Designing an antibody against the DNA-binding domain of a gluconate repressor

This site mixes charged side chains with exposed hydrophobic ones across helices, strands and a short loop, so a binder has to cover nonpolar surface without burying charges unpaired. The target is the GntR-type helix-turn-helix domain of the Bacillus licheniformis gluconate operon transcriptional repressor. All structures and outcomes here are computed predictions, with no assay behind them.

Target: ASTGVRVACELRMRIISGLIESGTILSENKLAAEFSVSRSPIREALKILASEKIIRLERMGAVVIGL

Starting antibody Fv: VH: EVQLVESGGGLVQPGGSLRLSCAASGFTFSSYGMNWVRQAPGKGLEWVGEIYTKVQRYTTHYAESVKGRFTISRDDSKNSLYLQMNSLKTEDTAVYYCAREPSTYDSYLPYLNPEDPWGQGTTVTVSS VL: DIVMTQTPLSLSVTPGQPASISCKSSQSLVGFFDKLLLNWVLQKPGQSPQRLIYEASNRDSGVPDRFSGSGSGTDFTLKISRVEAEDVGVYYCMQYVGGITFGQGTKLEIK

Predicted starting complex, target first:
Amino acid sequence: ASTGVRVACELRMRIISGLIESGTILSENKLAAEFSVSRSPIREALKILASEKIIRLERMGAVVIGL
Amino acid sequence: EVQLVESGGGLVQPGGSLRLSCAASGFTFSSYGMNWVRQAPGKGLEWVGEIYTKVQRYTTHYAESVKGRFTISRDDSKNSLYLQMNSLKTEDTAVYYCAREPSTYDSYLPYLNPEDPWGQGTTVTVSS
Amino acid sequence: DIVMTQTPLSLSVTPGQPASISCKSSQSLVGFFDKLLLNWVLQKPGQSPQRLIYEASNRDSGVPDRFSGSGSGTDFTLKISRVEAEDVGVYYCMQYVGGITFGQGTKLEIK
Repeated sequence: ASTGVRVACELRMRIISGLIESGTILSENKLAAEFSVSRSPIREALKILASEKIIRLERMGAVVIGL
Repeated sequence: EVQLVESGGGLVQPGGSLRLSCAASGFTFSSYGMNWVRQAPGKGLEWVGEIYTKVQRYTTHYAESVKGRFTISRDDSKNSLYLQMNSLKTEDTAVYYCAREPSTYDSYLPYLNPEDPWGQGTTVTVSS
Repeated sequence: DIVMTQTPLSLSVTPGQPASISCKSSQSLVGFFDKLLLNWVLQKPGQSPQRLIYEASNRDSGVPDRFSGSGSGTDFTLKISRVEAEDVGVYYCMQYVGGITFGQGTKLEIK
């Protein structure tokens, strides 16, 4: 699985478990630093989660929706 | 088709109050932040304020010129946005537009036609 | 507050000639996924505003290709390669990083 898919899985689990609350704004740069990756796999992961409606991509960040 | 229809404008005396409404259709209203924008006669466009979605706790922000006098609210069950205007001044005379938060989301899905319509607005006149 | 400064504030253009409008922001308009959070809006006489360009350079549906937007960070330009009579109106740049603020507007007239 791609790095982006693996990041998506980790973030999904954090959101489902409540480690990341609904309404939290996720930063591309903060996530890239946390996972020690470039921004490309972070963008892939966030697009996956947005397609699942777990987050919503907005102008200044990704807003966590939850399940 | 995305539509925004403003209503509730009229003539009011200085110090009075007025409540504007915006009816939204053609999109999932509850998923978008919403804005009010106004235009005084012969003047440019001026942002009034915004309200975010439920997951962002309906947080509001206002232009300094209206802070403390105007209140933005929304009713997601009625697809409606509201502007409560109190302590009105003659400089509040304008056409008032509602506007959906500009979105970059649709640029990742190019087969979806991104829409950002403006309604025709509702006119507020504050005059003795 | 993000300040948007447009120049010029007024243009008088012979039909068929180009026009260029500059918009400068007081801070970066780079948003999520490196999107430029700057739109161009046209208000024709007696009409509601309408979006022409989104994310600095993307033409809206139905906008002629004689309109083009460009820019980076804080400096943005709208160009009309050949001005036509239907292009008259007031052009606004609009930032949406924090709230929405508009430039002062540029009134385009036919000479």

Numbering is sequential along each chain. At the start, heavy-chain E50 and E101 form salt bridges with target R59, in the loop. Light-chain F32 and F33 cover a patch including target E28, L46 and L57, and light-chain D34 pairs with target R39 and R43. Each variant is built on the incumbent, the best design so far, and compared with it.

1. Heavy-chain S31Q with Y105M is predicted to be tolerated, and the incumbent stays. Position 31 loses its backbone hydrogen bond to target R56, and position 105 leaves target L57. New contacts may compensate, including a hydrogen bond from heavy-chain T104 to the backbone of that leucine.

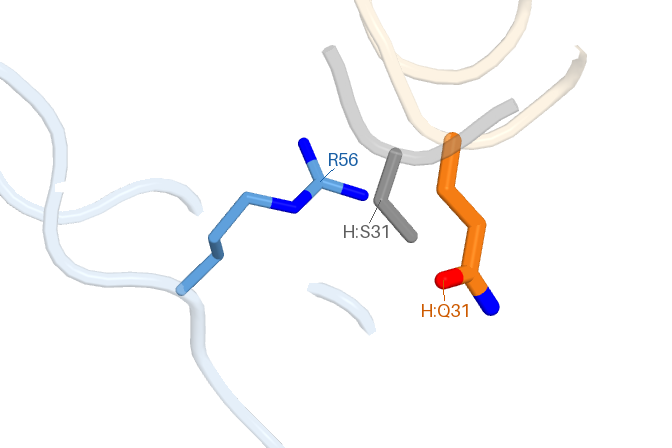
Heavy-chain S31Q is shown beside target R56, with the old side chain gray, the new one orange and the target blue. Throughout, dashed lines are the polar contacts of just the one model drawn; the description keeps to bonds found in a majority of the models.

2. Heavy-chain T53Q with light-chain F32L leaves predicted affinity about the same, so neither is kept. The glutamine hydrogen-bonds to target E58. The leucine trades target E28, L46 and A62 for L57, while preserving the backbone hydrogen bond with target R59.

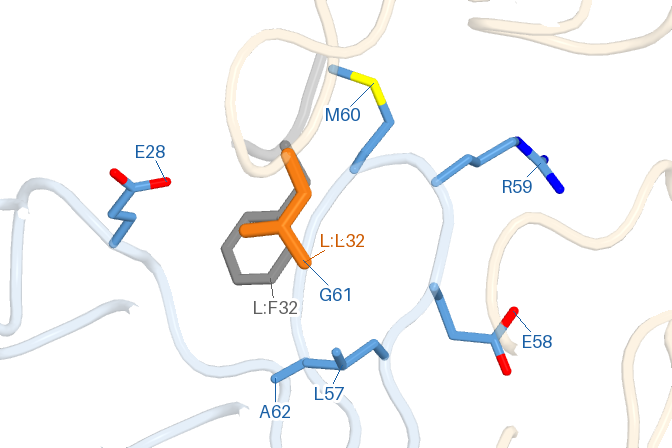
Light-chain F32L is shown with target E28 and L57 through A62.

3. Heavy-chain T104I with light-chain F33M gives a slight predicted gain and becomes the incumbent. Where threonine only grazes the target, isoleucine rests against target L57 and R59. Methionine keeps the phenylalanine's contacts except target L46. Added nonpolar contact may outweigh the hydrogen bonds to target R59 lost elsewhere, but neither mutation can be credited alone.

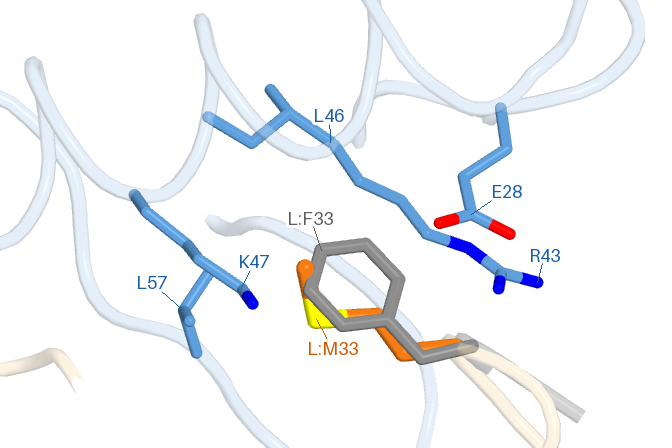
Light-chain F33M is shown among target E28, R43, L46, K47 and L57.

4. With heavy-chain Q56R and light-chain F32L, predicted affinity increases greatly, and both are carried forward. The arginine, in CDR-H2, keeps contact with target V63, reaches I25 and forms a salt bridge with E58. The leucine, in CDR-L1, gains target M60 and restores the backbone hydrogen bond with R59. Since F32L also appears in the neutral variant 2, the arginine is the likelier cause: its long stem and charged tip suit hydrophobic residues beside an acid. The backgrounds differ, however, so this is an inference.

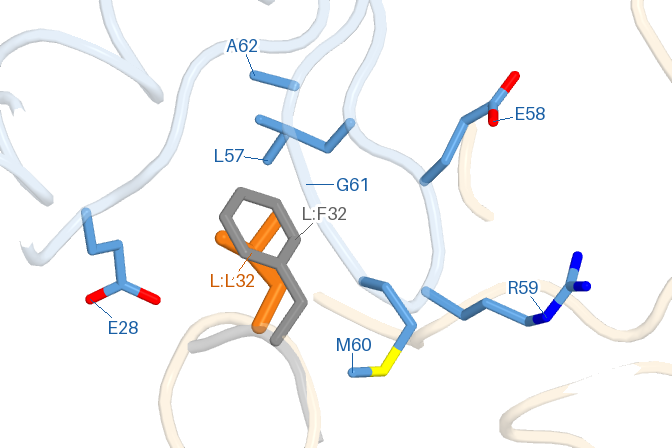
Light-chain F32L is shown against target E28 and L57 through A62.

5. Heavy-chain L112F with light-chain L32K is predicted to be severely damaging and is dropped. In the incumbent, both leucines touch target L57. The variant cannot be placed reliably on the target, so there are no new contacts to interpret. A buried lysine charge or a crowded ring is a plausible cause.

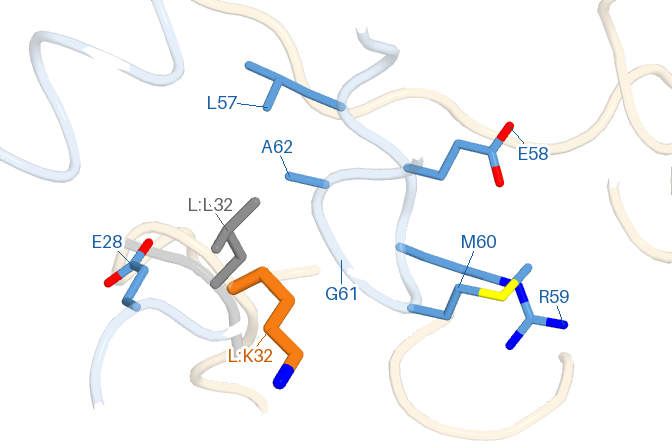
Light-chain L32K is shown with target E28 and L57 through A62.

6. Heavy-chain S31D with light-chain L32M is expected to make little difference, and the incumbent stands. Aspartate adds a salt bridge with target R56, while methionine keeps most of the leucine's contacts but loses target L57. The effects may cancel, or the ion pair may only just repay the cost of shedding water.

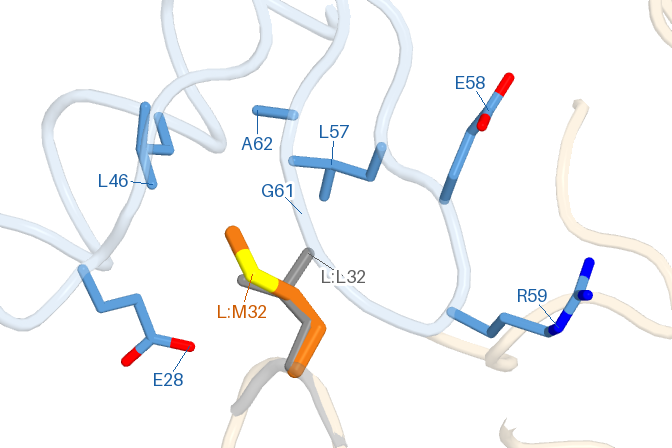
Light-chain L32M is shown near target E28, L46, L57, R59 and G61.

7. Heavy-chain Y52Q with R57H is predicted to be neutral and is not kept. Position 52 only brushes target R59 before and after, and position 57 loses a marginal contact with target S22. Both probably contribute little in this incumbent.

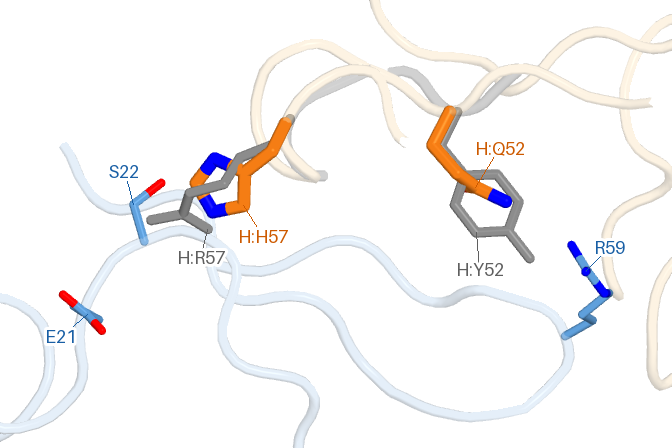
Heavy-chain Y52Q and R57H are shown with target E21, S22 and R59.

8. With heavy-chain S31D and light-chain G98N, the modelled interface improves slightly, making this the incumbent. Aspartate keeps the backbone hydrogen bond to target R56 and lies against that residue, this time without a salt bridge. Asparagine makes no lasting target contact, where glycine skims target R59. Closer contact at position 31 may help, although variant 6 shows that S31D does not guarantee a gain.

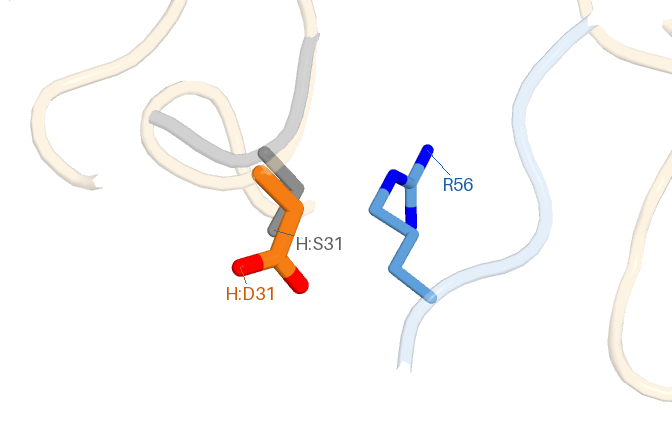
Heavy-chain S31D is shown next to target R56.

9. Heavy-chain Y52W with light-chain L37Y brings a large predicted loss and is discarded. Tryptophan spreads over target E58, R59 and M60, and the new tyrosine gives up M60 while hydrogen-bonding to the R59 backbone. These richer contacts do not readily explain the loss. The larger rings may displace their neighbours, since heavy-chain V55 loses target V63 and heavy-chain R56 loses target I25.

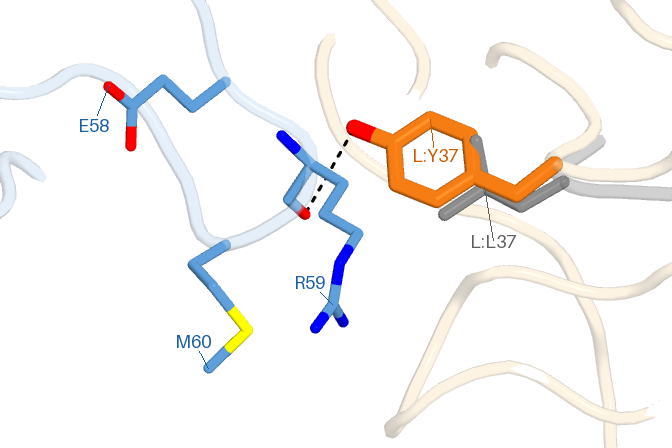
Light-chain L37Y is shown beside target E58, R59 and M60.

10. Heavy-chain D31Y with R56Y is expected to hurt badly, so the incumbent remains. The hydrogen bond to target R56 and the salt bridge with target E58 both disappear. The antibody docks differently, with the tyrosine at 31 reaching target E21 and the one at 56 meeting target I25, S27, K30 and L31. This suggests that one or both replaced residues help set the orientation.

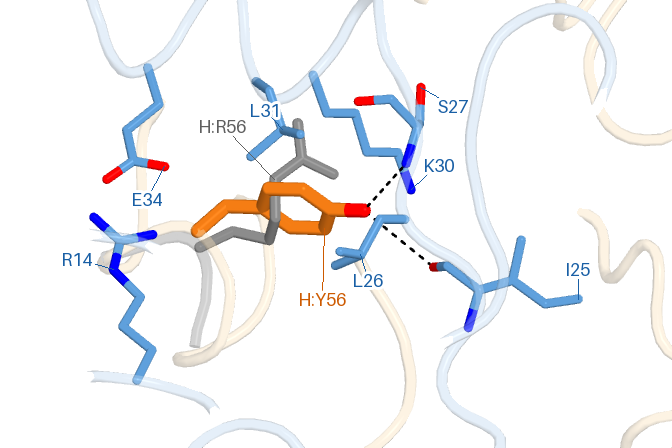
Heavy-chain R56Y is shown near target I25, S27, K30 and L31, with the old binder laid onto the new pose.

11. Predicted affinity decreases sharply with heavy-chain I104R and light-chain L32V, and neither is retained. Arginine loses the isoleucine's contact with target R59, perhaps through charge repulsion. Valine keeps the backbone hydrogen bond with R59 but, being shorter, seems unable to reach target E28 and L57.

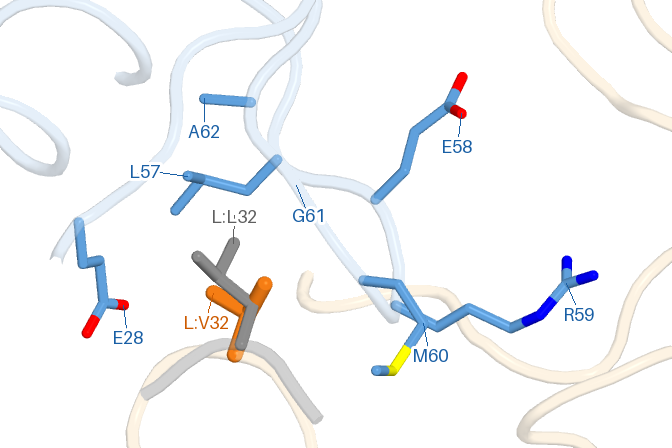
Light-chain L32V is shown with target E28 and L57 through A62.

12. Light-chain G31E with V97W is predicted to be highly damaging and is set aside. In the incumbent, the glycine sits at the edge of target R59 and M60, while the valine touches M60 and hydrogen-bonds to R59 through its backbone. No dependable binding arrangement emerges for the variant, so crowding around this loop is only a guess.

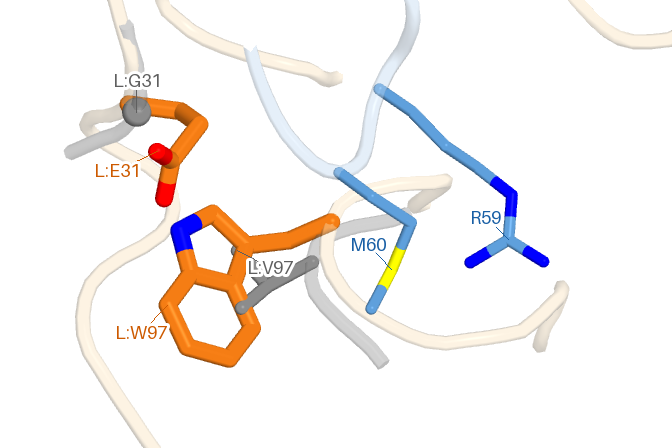
Light-chain V97W and G31E are shown with target R59 and M60.

13. With heavy-chain R56I and I104L, the modelled interface deteriorates markedly, and the incumbent is unchanged. Isoleucine touches target M60 and V63 but loses I25 and the E58 salt bridge. Leucine gains contacts, including a backbone hydrogen bond with target L57. As in variant 10, removing the arginine is a likely cause, though heavy-chain D31 also loses its hydrogen bond to target R56.

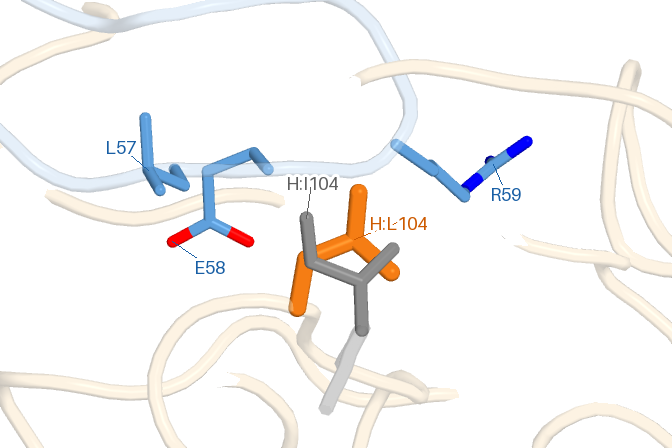
Heavy-chain I104L is shown alongside target L57, E58 and R59.

14. Heavy-chain E101D with light-chain M33F is predicted to be tolerated, without a gain, and is not adopted. The shorter acid keeps the salt bridge with target R59 while withdrawing from the like charge of target E58. Phenylalanine regains target L46. The contacts do not explain why these apparently helpful changes bring no advantage.

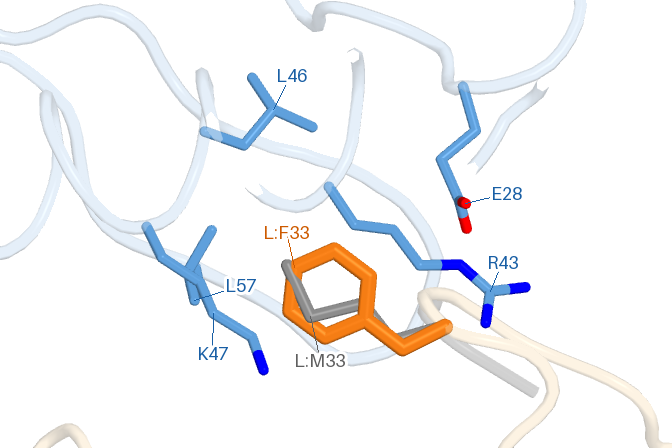
Light-chain M33F is shown among target E28, R43, L46, K47 and L57.

The best design overall is variant 8, predicted to be far better than the start. It carries heavy-chain S31D, Q56R and T104I, and light-chain F32L, F33M and G98N.

Final design: VH: EVQLVESGGGLVQPGGSLRLSCAASGFTFSDYGMNWVRQAPGKGLEWVGEIYTKVRRYTTHYAESVKGRFTISRDDSKNSLYLQMNSLKTEDTAVYYCAREPSIYDSYLPYLNPEDPWGQGTTVTVSS VL: DIVMTQTPLSLSVTPGQPASISCKSSQSLVGLMDKLLLNWVLQKPGQSPQRLIYEASNRDSGVPDRFSGSGSGTDFTLKISRVEAEDVGVYYCMQYVNGITFGQGTKLEIK

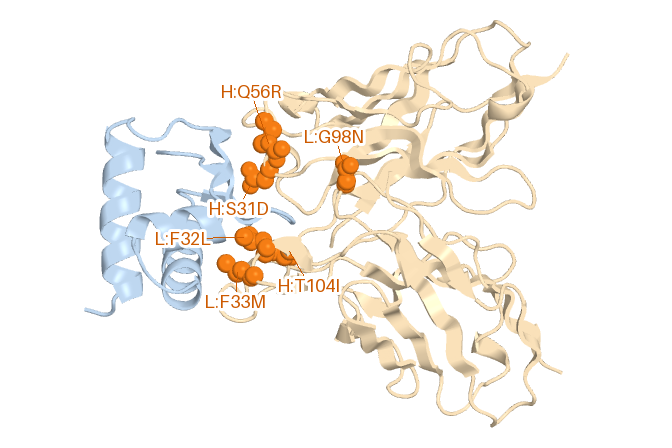
The final complex is shown with the target pale blue, the binder pale orange and the side chains that differ from the start as orange spheres.

The predictions favor a binder that surrounds target R59 with acids at heavy-chain 50 and 101, a nonpolar side chain such as isoleucine at heavy-chain 104, and backbone hydrogen bonds from light-chain 32, 96 and 97. They favor arginine at heavy-chain 56, where it pairs with target E58 and covers I25 and V63, and aspartate or serine at heavy-chain 31, facing target R56.

Around target L57 and M60, leucine or methionine suits light-chain 32, and methionine or phenylalanine suits light-chain 33. Light-chain D34 and heavy-chain D106 meet target R39, R43 and K47, though neither acid is varied here.

Because the mutations come in pairs, the cautions are tentative. The predictions argue against removing the heavy-chain 56 arginine, adding positive charge at heavy-chain 104 or light-chain 32, shortening light-chain 32 to valine, and crowding target R59 and M60 with larger aromatic rings.